# Substitutions in a minibinder against a cyclic nucleotide-binding domain protein

The target was a cyclic nucleotide-binding domain-containing protein from Capnocytophaga.

Target sequence: MLLNYFSSLTPLTEKESALIDSLFVERTFRKRETLWQEGDPCKYFYFVEEGCLKLYKVDDKGGEHIFQFATENHWLTDMRSFQEKTPSLLTAEALEETSTRAITLENLNRLYEEIPALNLVFRKLSERNQQVLQDRILELLSGSAQDCYVSFSKHYPQLIHRLPQTQIAAFLGITPEFFSKMKAQLLRQ

Starting minibinder: MSEEEYKKRSNIIDELNLALILILYIVQRFMTKNPDEVTEEEKEESREIKREVLKILKEIQKL

This is the structural model for those sequences.
Amino acid sequence: MLLNYFSSLTPLTEKESALIDSLFVERTFRKRETLWQEGDPCKYFYFVEEGCLKLYKVDDKGGEHIFQFATENHWLTDMRSFQEKTPSLLTAEALEETSTRAITLENLNRLYEEIPALNLVFRKLSERNQQVLQDRILELLSGSAQDCYVSFSKHYPQLIHRLPQTQIAAFLGITPEFFSKMKAQLLRQ
Amino acid sequence: MSEEEYKKRSNIIDELNLALILILYIVQRFMTKNPDEVTEEEKEESREIKREVLKILKEIQKL
């Protein structure tokens, strides 16, 4: 729930809650529907009410590289494309039927003017996203595939049994066959 | 922190998030977790990529 997300982080008046609710629009996506494609501008900052999204890029050899999942109470956008209104280098896609609350840059700036406390809320979100990305890069550089899977299980506990194995493998940067062998070894321990 | 300082810091954070995603793409694309399929040359390249990425991350943390 979008309003519960904000109210858990900062006190809101009824007028402020009504403004937030009026400026965020409902956007729903069917399984496999794209929110935007590489080459198109990302026009919204999305909050996931229910479902799951992925943020990814396909390389010149057709390999899929998944950078982020977003499920309930998570946010997803390409912040540079969103802020600058330029074509995105990334694609966002729904992995299952997904309901979101989405906001344009113009309306987000209006929220910042009307509810200054939200500046800090979104700043902290961006800083946390930065730290998560740094931690993941460090883990990919120094950890085993097994270590990366354990970390994935801790960060996305509700997705481990929810996602197709091929998508988890693509997130981990390994083949589905290697992933299957690795999981079999973990279960024997 | 002034409104102008918040805006400048926010822009820097947004640029860093994109840079980190591009670094993650490089790491995933050019570093493998399948040791049975890796030549000694590829292992050396991976070590070099690791060193450069760690250097970049260290510089980013200074911002």

Nothing was measured experimentally; all structures and binding effects are computational predictions.

## 1. N17I/N34Y

Binder N17, in helix 1, hydrogen-bonded to the backbone of target S126 and Q130, while loop residue N34 only grazed target T175 and F178. With N17I/N34Y, the binder was predicted to rank far below the starting design.

The variant could not be placed reliably on the target. Isoleucine cannot make asparagine's side-chain hydrogen bonds, a plausible cause, although N34Y may have contributed.

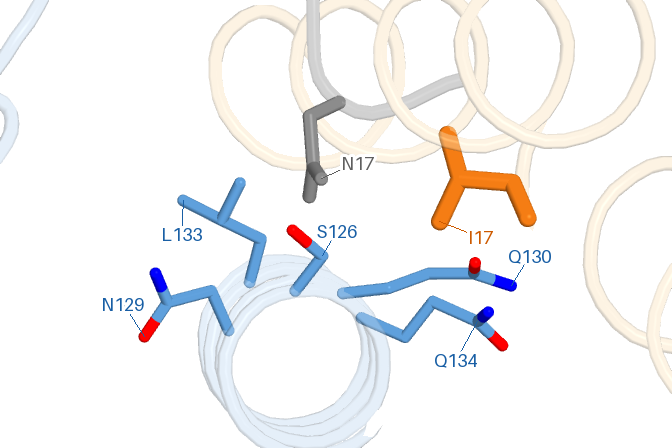
N17I is overlaid on the earlier pose, with the old side chain gray, the new one orange, and target residues including S126, N129 and Q130 blue. In every panel, a dashed line is a polar contact in that particular model; the discussion ignores those that don't recur across predictions.

## 2. L20F/L24K

In binder helix 1, L20 lay against target Q130, L133, Q134 and I137, and L24 against target F67, R136 and I137. The L20F/L24K variant was compared with the starting design, and its predicted binding was judged far worse.

No dependable binding mode emerged. Lysine probably fitted poorly among hydrophobic groups and beside the positive target R136, and phenylalanine may have been too bulky.

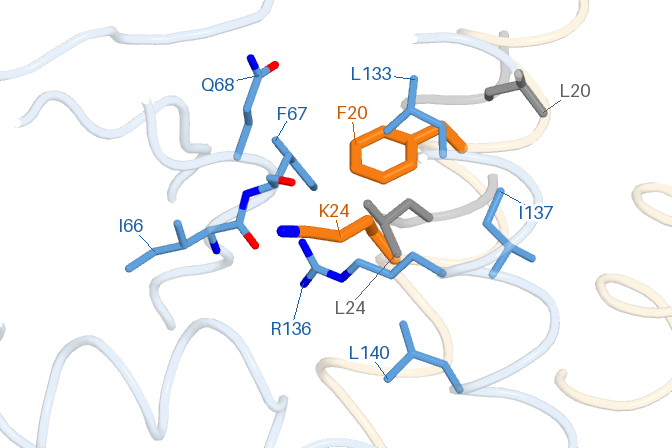
L20F/L24K is overlaid on the earlier pose, near target F67, L133, R136 and I137.

## 3. I23N/I60M

Binder I23, in helix 1, rested on target I137, while I60, in helix 2, brushed target Q130 and Q134. The model indicated that I23N/I60M greatly weakened the interface.

The binder's placement became uncertain. A polar amide is a poor partner for target I137, making I23N the likelier cause, but neither substitution was tested alone.

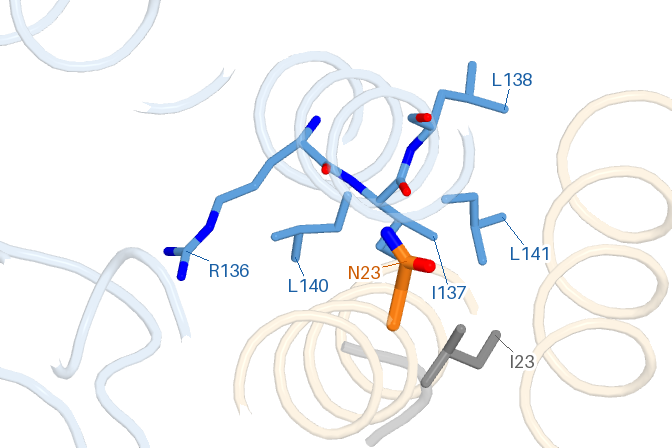
I23N is overlaid on the earlier pose, near target I137, L138 and L141.

## 4. N17V/Q28L

Both original helix 1 residues hydrogen-bonded to the target's backbone: binder N17 at S126 and Q130, and binder Q28 at F171. With N17V/Q28L, the binder was expected to rank far below the starting design.

There was no trustworthy pose to inspect. Both variants with a branched hydrophobic residue at position 17 had now fared badly, suggesting that the asparagine's hydrogen bonds mattered.

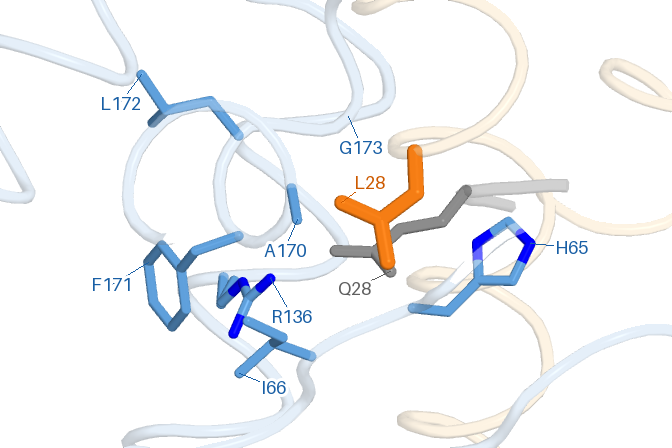
Q28L is overlaid on the earlier pose, near target H65, R136 and F171.

## 5. D14Y

Binder D14, in helix 1, touched target M79. The D14Y variant was assessed against the starting design, and its computed binding was better, making it the best design so far.

Y14 lay against target M79 and Q83 and hydrogen-bonded to target E84. The ring probably covered the methionine better than a short carboxylate could, while the hydroxyl offered a donor to the acidic neighbour. The gain came even though binder I21 lost contact with target F67 and L90, and binder Q28 lost its bond to target F171.

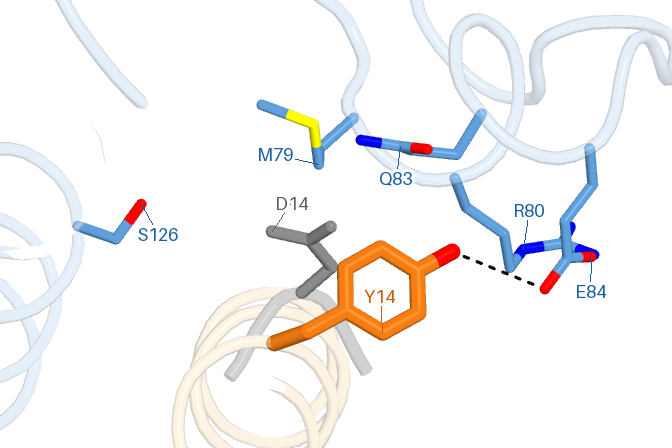
D14Y is shown with target M79, Q83 and E84.

## 6. Y14E/L57F

Binder Y14 engaged target M79, Q83 and E84, and L57, in helix 2, touched target L138. According to the model, Y14E/L57F severely weakened the interface relative to the D14Y design.

E14 hydrogen-bonded to target Q83 but kept none of the tyrosine's packing, while F57 touched target Q134 and L138. Binder N17 also lost a hydrogen bond to target N129. Trading the ring for a negative charge near target E84 was probably costly, consistent with the aspartate comparison, though F57 could have shared the blame.

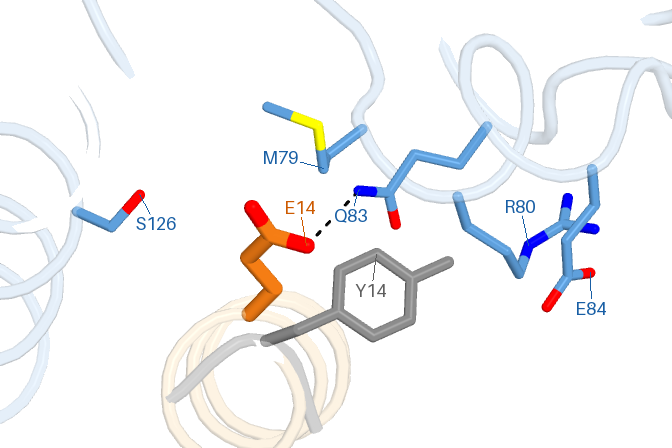
Y14E is shown with target M79, Q83 and E84.

## 7. R29Y

Binder R29, late in helix 1, leaned on target D59 and formed a salt bridge with target D60. With R29Y, the binder was predicted to rank below the best design so far.

Y29 still touched target D59, but the salt bridge was gone. This acidic patch apparently preferred a positive partner to a neutral ring.

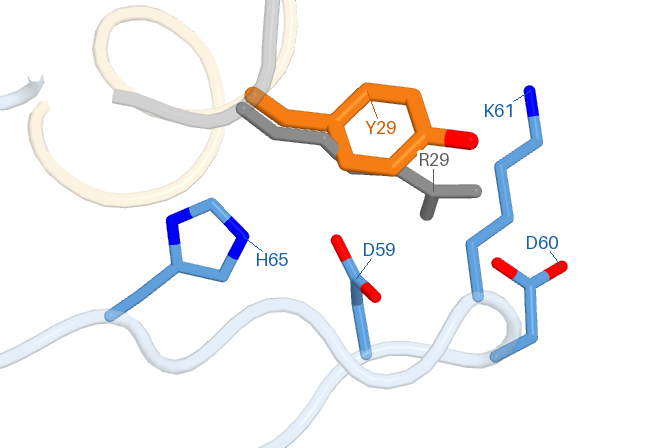
R29Y is shown with target D59, D60 and K61.

## 8. Y6F/M31K

Binder Y6, early in helix 1, touched target N119 and R123 and hydrogen-bonded to the backbone of target L120. Loop residue M31 rested on target L141. The Y6F/M31K variant was compared with the best design so far, and its predicted binding was judged better. Both substitutions were carried forward with D14Y.

F6 nestled against target N119, L120 and R123, its backbone hydrogen-bonding to R123, while K31 met target L140 and G173. Binder Q28 gained a hydrogen bond to target R136, binder K33 a backbone bond to target T175, and binder D36 a contact with target F178. The tyrosine hydroxyl therefore seemed dispensable. Closer ring packing, a better-seated loop, or both could explain the gain.

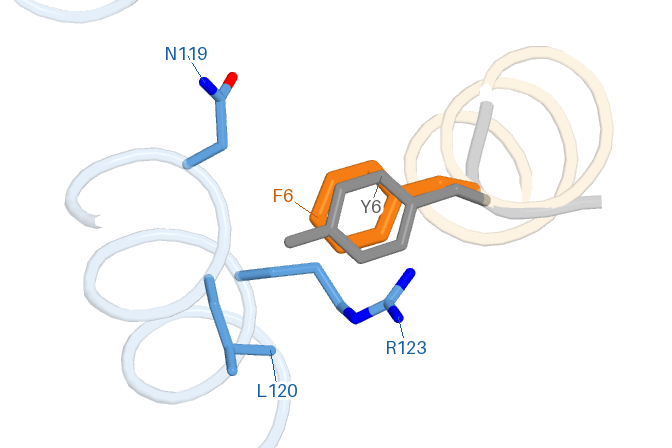
Y6F is shown with target N119, L120 and R123.

## 9. K33Y/K50I

In the binder's loop, K33 touched target I174 and bonded backbone to backbone with target T175. K50, in helix 2, lay on target L141 and hydrogen-bonded to target S142. The model suggested that K33Y/K50I greatly weakened the interface.

No reliable complex was predicted. Isoleucine could not have kept the side-chain bond to target S142, and tyrosine might have disturbed the loop, but their effects could not be separated.

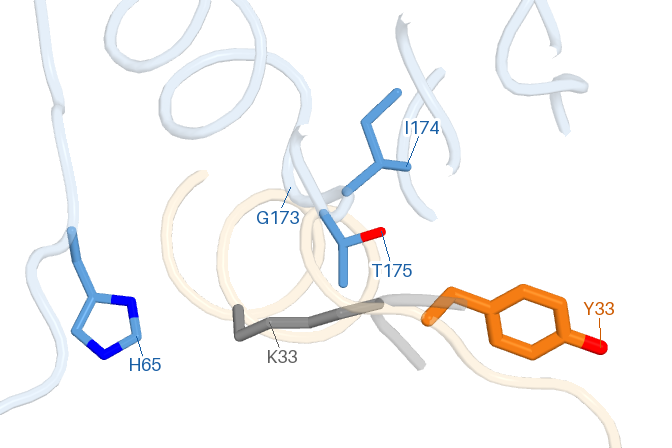
K33Y is overlaid on the earlier pose, near target G173, I174 and T175.

## 10. S10D/I13D

Along binder helix 1, S10 hydrogen-bonded to target R123, and I13 sat against target R123, S126 and E127. With S10D/I13D, predicted binding fell far below that of the best design so far.

D10 instead met target R80 and Q83, close to the like-charged E84, while D13 touched target M79 and hydrogen-bonded to Q130. Binder F6 lost its packing against target L120 and R123. Although acids might seem natural partners for target R123, nearby E127 and the loss of a hydrophobic side chain probably outweighed any attraction.

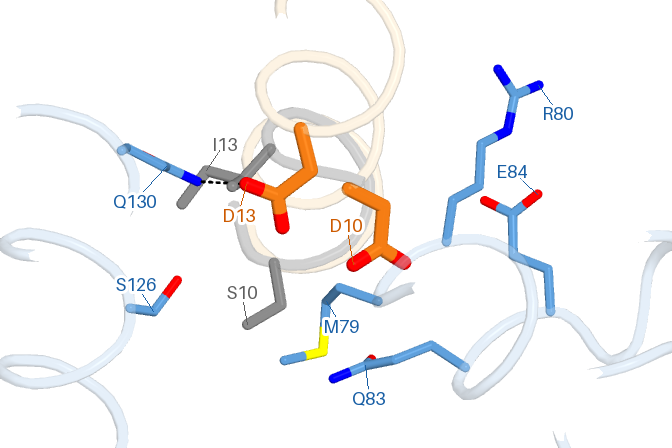
S10D/I13D is shown near target M79, R80, E84 and Q130, with the old binder overlaid on the new pose.

## 11. I13L/L24H

Binder I13 contacted target R123, S126 and E127, and binder L24 contacted target F67, R136 and I137. The I13L/L24H variant was weighed against the best design so far, and its modelled binding was far worse.

The binder shifted on the target. L13 moved to target M79 and Q130, while H24 hydrogen-bonded to target H65 and the backbone of A170, F171 and G173. Binder F6 left its original site. The new polar bonds apparently did not repay the lost packing, though either substitution could have driven the shift.

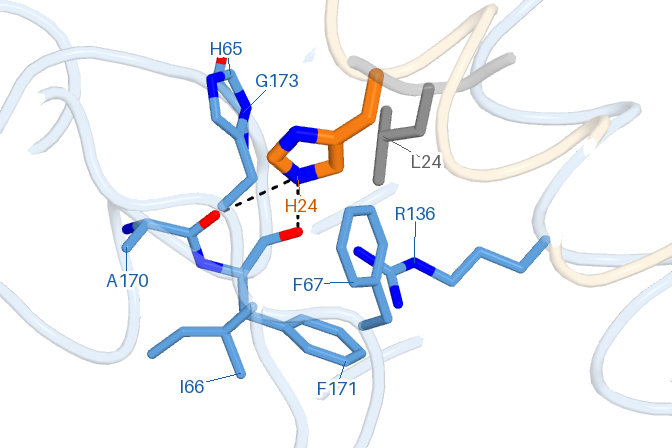
L24H is shown near target H65, F67, F171 and G173, with the old binder overlaid on the new pose.

## 12. L20M/V53S

Binder L20 lay against target Q130, L133 and I137, and V53, in helix 2, against target L141. In the model, L20M/V53S left the interface much weaker.

The pose was too uncertain to interpret. Methionine is more flexible than leucine and serine is smaller and more polar than valine, so hydrophobic packing may have loosened at both sites.

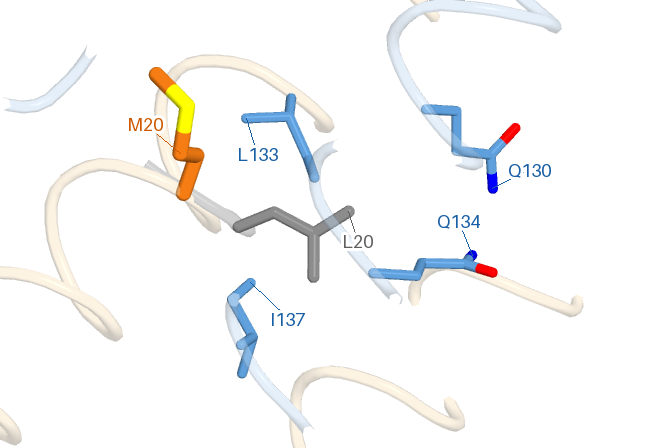
L20M is shown with target Q130, L133 and I137.

## 13. L24E/L54A

Binder L24 sat among target F67, R136 and I137, whereas L54, in helix 2, only skimmed target L138. With L24E/L54A, the binder was expected to rank far below the best design so far.

No convincing placement was found. Lysine, histidine and glutamate at position 24 had all accompanied large losses, each alongside another substitution. The simplest inference was that this site needed a nonpolar side chain, even with target R136 available to pair with an acid.

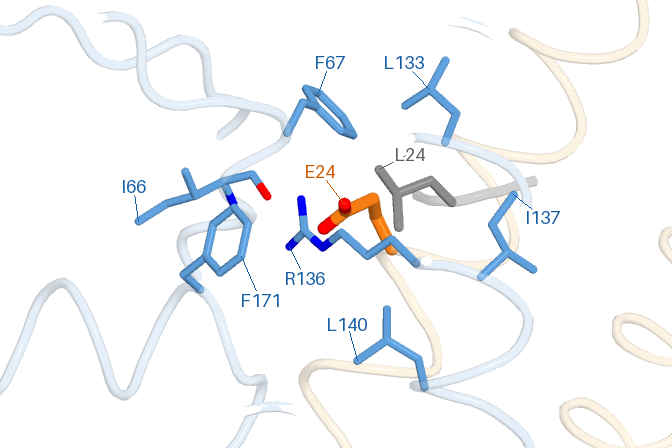
L24E is overlaid on the earlier pose, near target F67, R136 and I137.

## 14. F6L/I13F

Binder F6 covered target N119, L120 and R123, and binder I13 covered target R123, S126 and E127. The F6L/I13F variant was compared with the best design so far, and its predicted binding was judged far worse.

L6 made no lasting contact, while F13 touched target S126, E127 and Q130 but not R123. The hydrogen bonds from binder Y14 to target E84 and from binder N17 to target S126 disappeared. Leucine may have lacked the reach at position 6, or the larger residue at 13 may have displaced the helix.

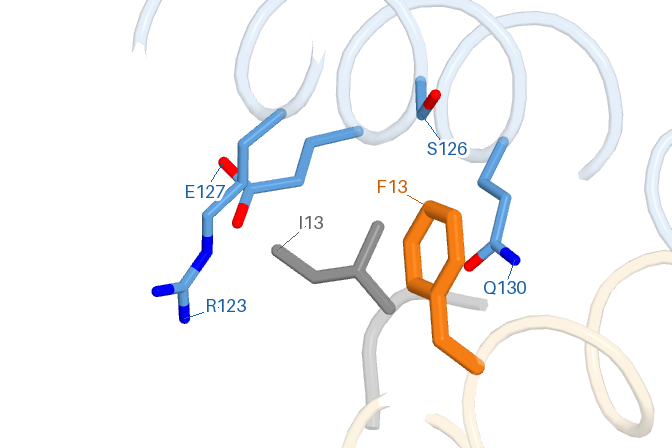
I13F is shown with target R123, S126, E127 and Q130.

## 15. L16I/Q28L

In binder helix 1, L16 touched target Q130, while Q28 touched target H65 and hydrogen-bonded to R136. The model indicated that L16I/Q28L strengthened the interface, and both substitutions were kept.

I16 retained the contact with target Q130. L28 gave up the hydrogen bond but lay against target H65 and L140, and binder L20 regained contact with target Q134. Added hydrophobic packing plausibly helped, although the credit could not be divided. Q28L had also appeared in variant 4, which pointed toward N17V as the problem there, albeit in a different background.

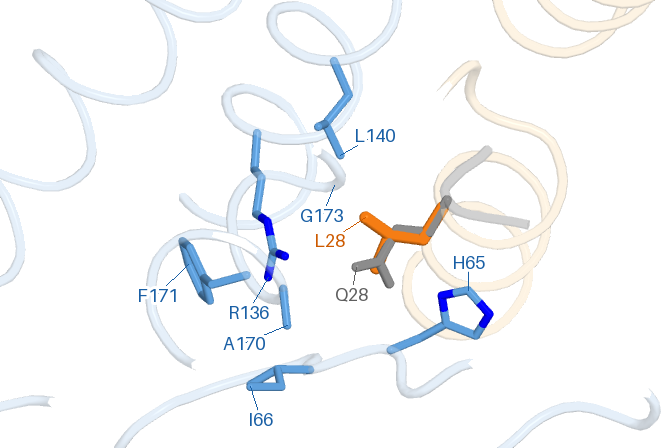
Q28L is shown with target H65, R136 and L140.

## 16. M1E

M1, at the binder's N terminus, made only glancing contact with target R123. With M1E, the binder was predicted to rank roughly alongside the best design so far, and the substitution was not kept.

E1 found no consistent partner on the target. The chain end was probably too mobile to hold a salt bridge.

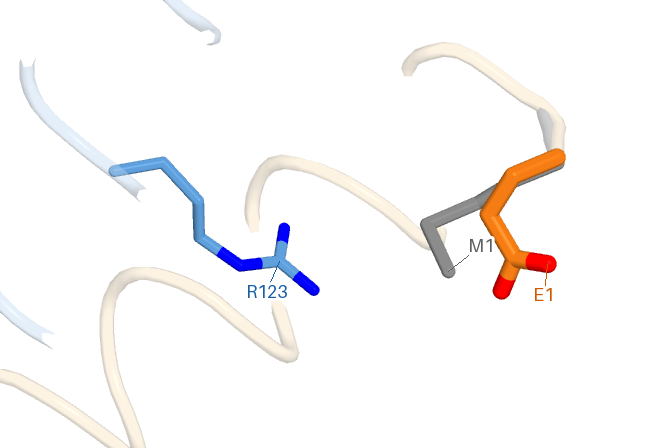
M1E is shown with target R123.

## What the predictions favored

The best design overall carried Y6F/D14Y/L16I/Q28L/M31K. It was predicted to bind far better than the start, with a confidently modelled interface.

Final sequence: MSEEEFKKRSNIIYEINLALILILYIVLRFKTKNPDEVTEEEKEESREIKREVLKILKEIQKL

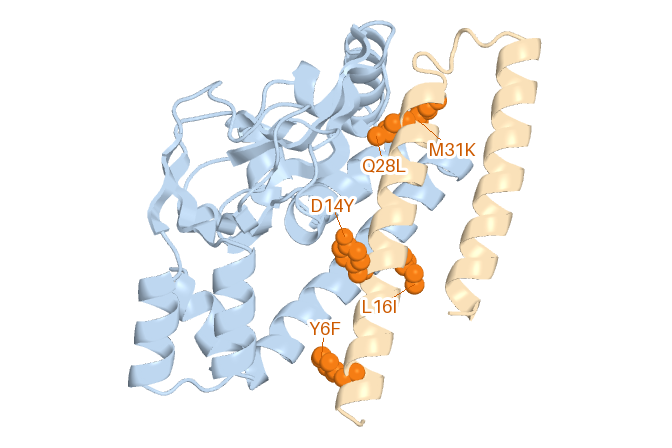
The final complex is shown with the target pale blue, the binder pale orange, and side chains that differ from the start as orange spheres.

The predictions favored a hydrophobic face on binder helix 1, with L20, I21, I23, L24, V27 and L28 covering target F67, L133, I137, L140 and L141. From helix 2, V53 and L57 added packing against target L141 and L138. Nearer the binder's N terminus, the preferred residues were an aromatic at 6 and isoleucine at 13, both against target R123, and tyrosine at 14, beside target M79 and E84. That tyrosine was the only improvement isolated by a single substitution.

The favored polar residues had specific partners: binder N17 with the backbone of target S126 and Q130, a positive side chain at 29 with target D59 and D60, and binder K50 with target S142. The binder's loop, through K31 and K33, lay along target G173 to T175.

The predictions argued against charged or polar residues at binder positions 23, 24 and 53, acids at 10, 13 and 14, hydrophobic replacements for N17, and loss of the charge at 29. Even hydrophobic exchanges at 13 and 20 accompanied large losses, suggesting that shape mattered too. Most of these cautions came from paired substitutions, so they are less certain for any one position.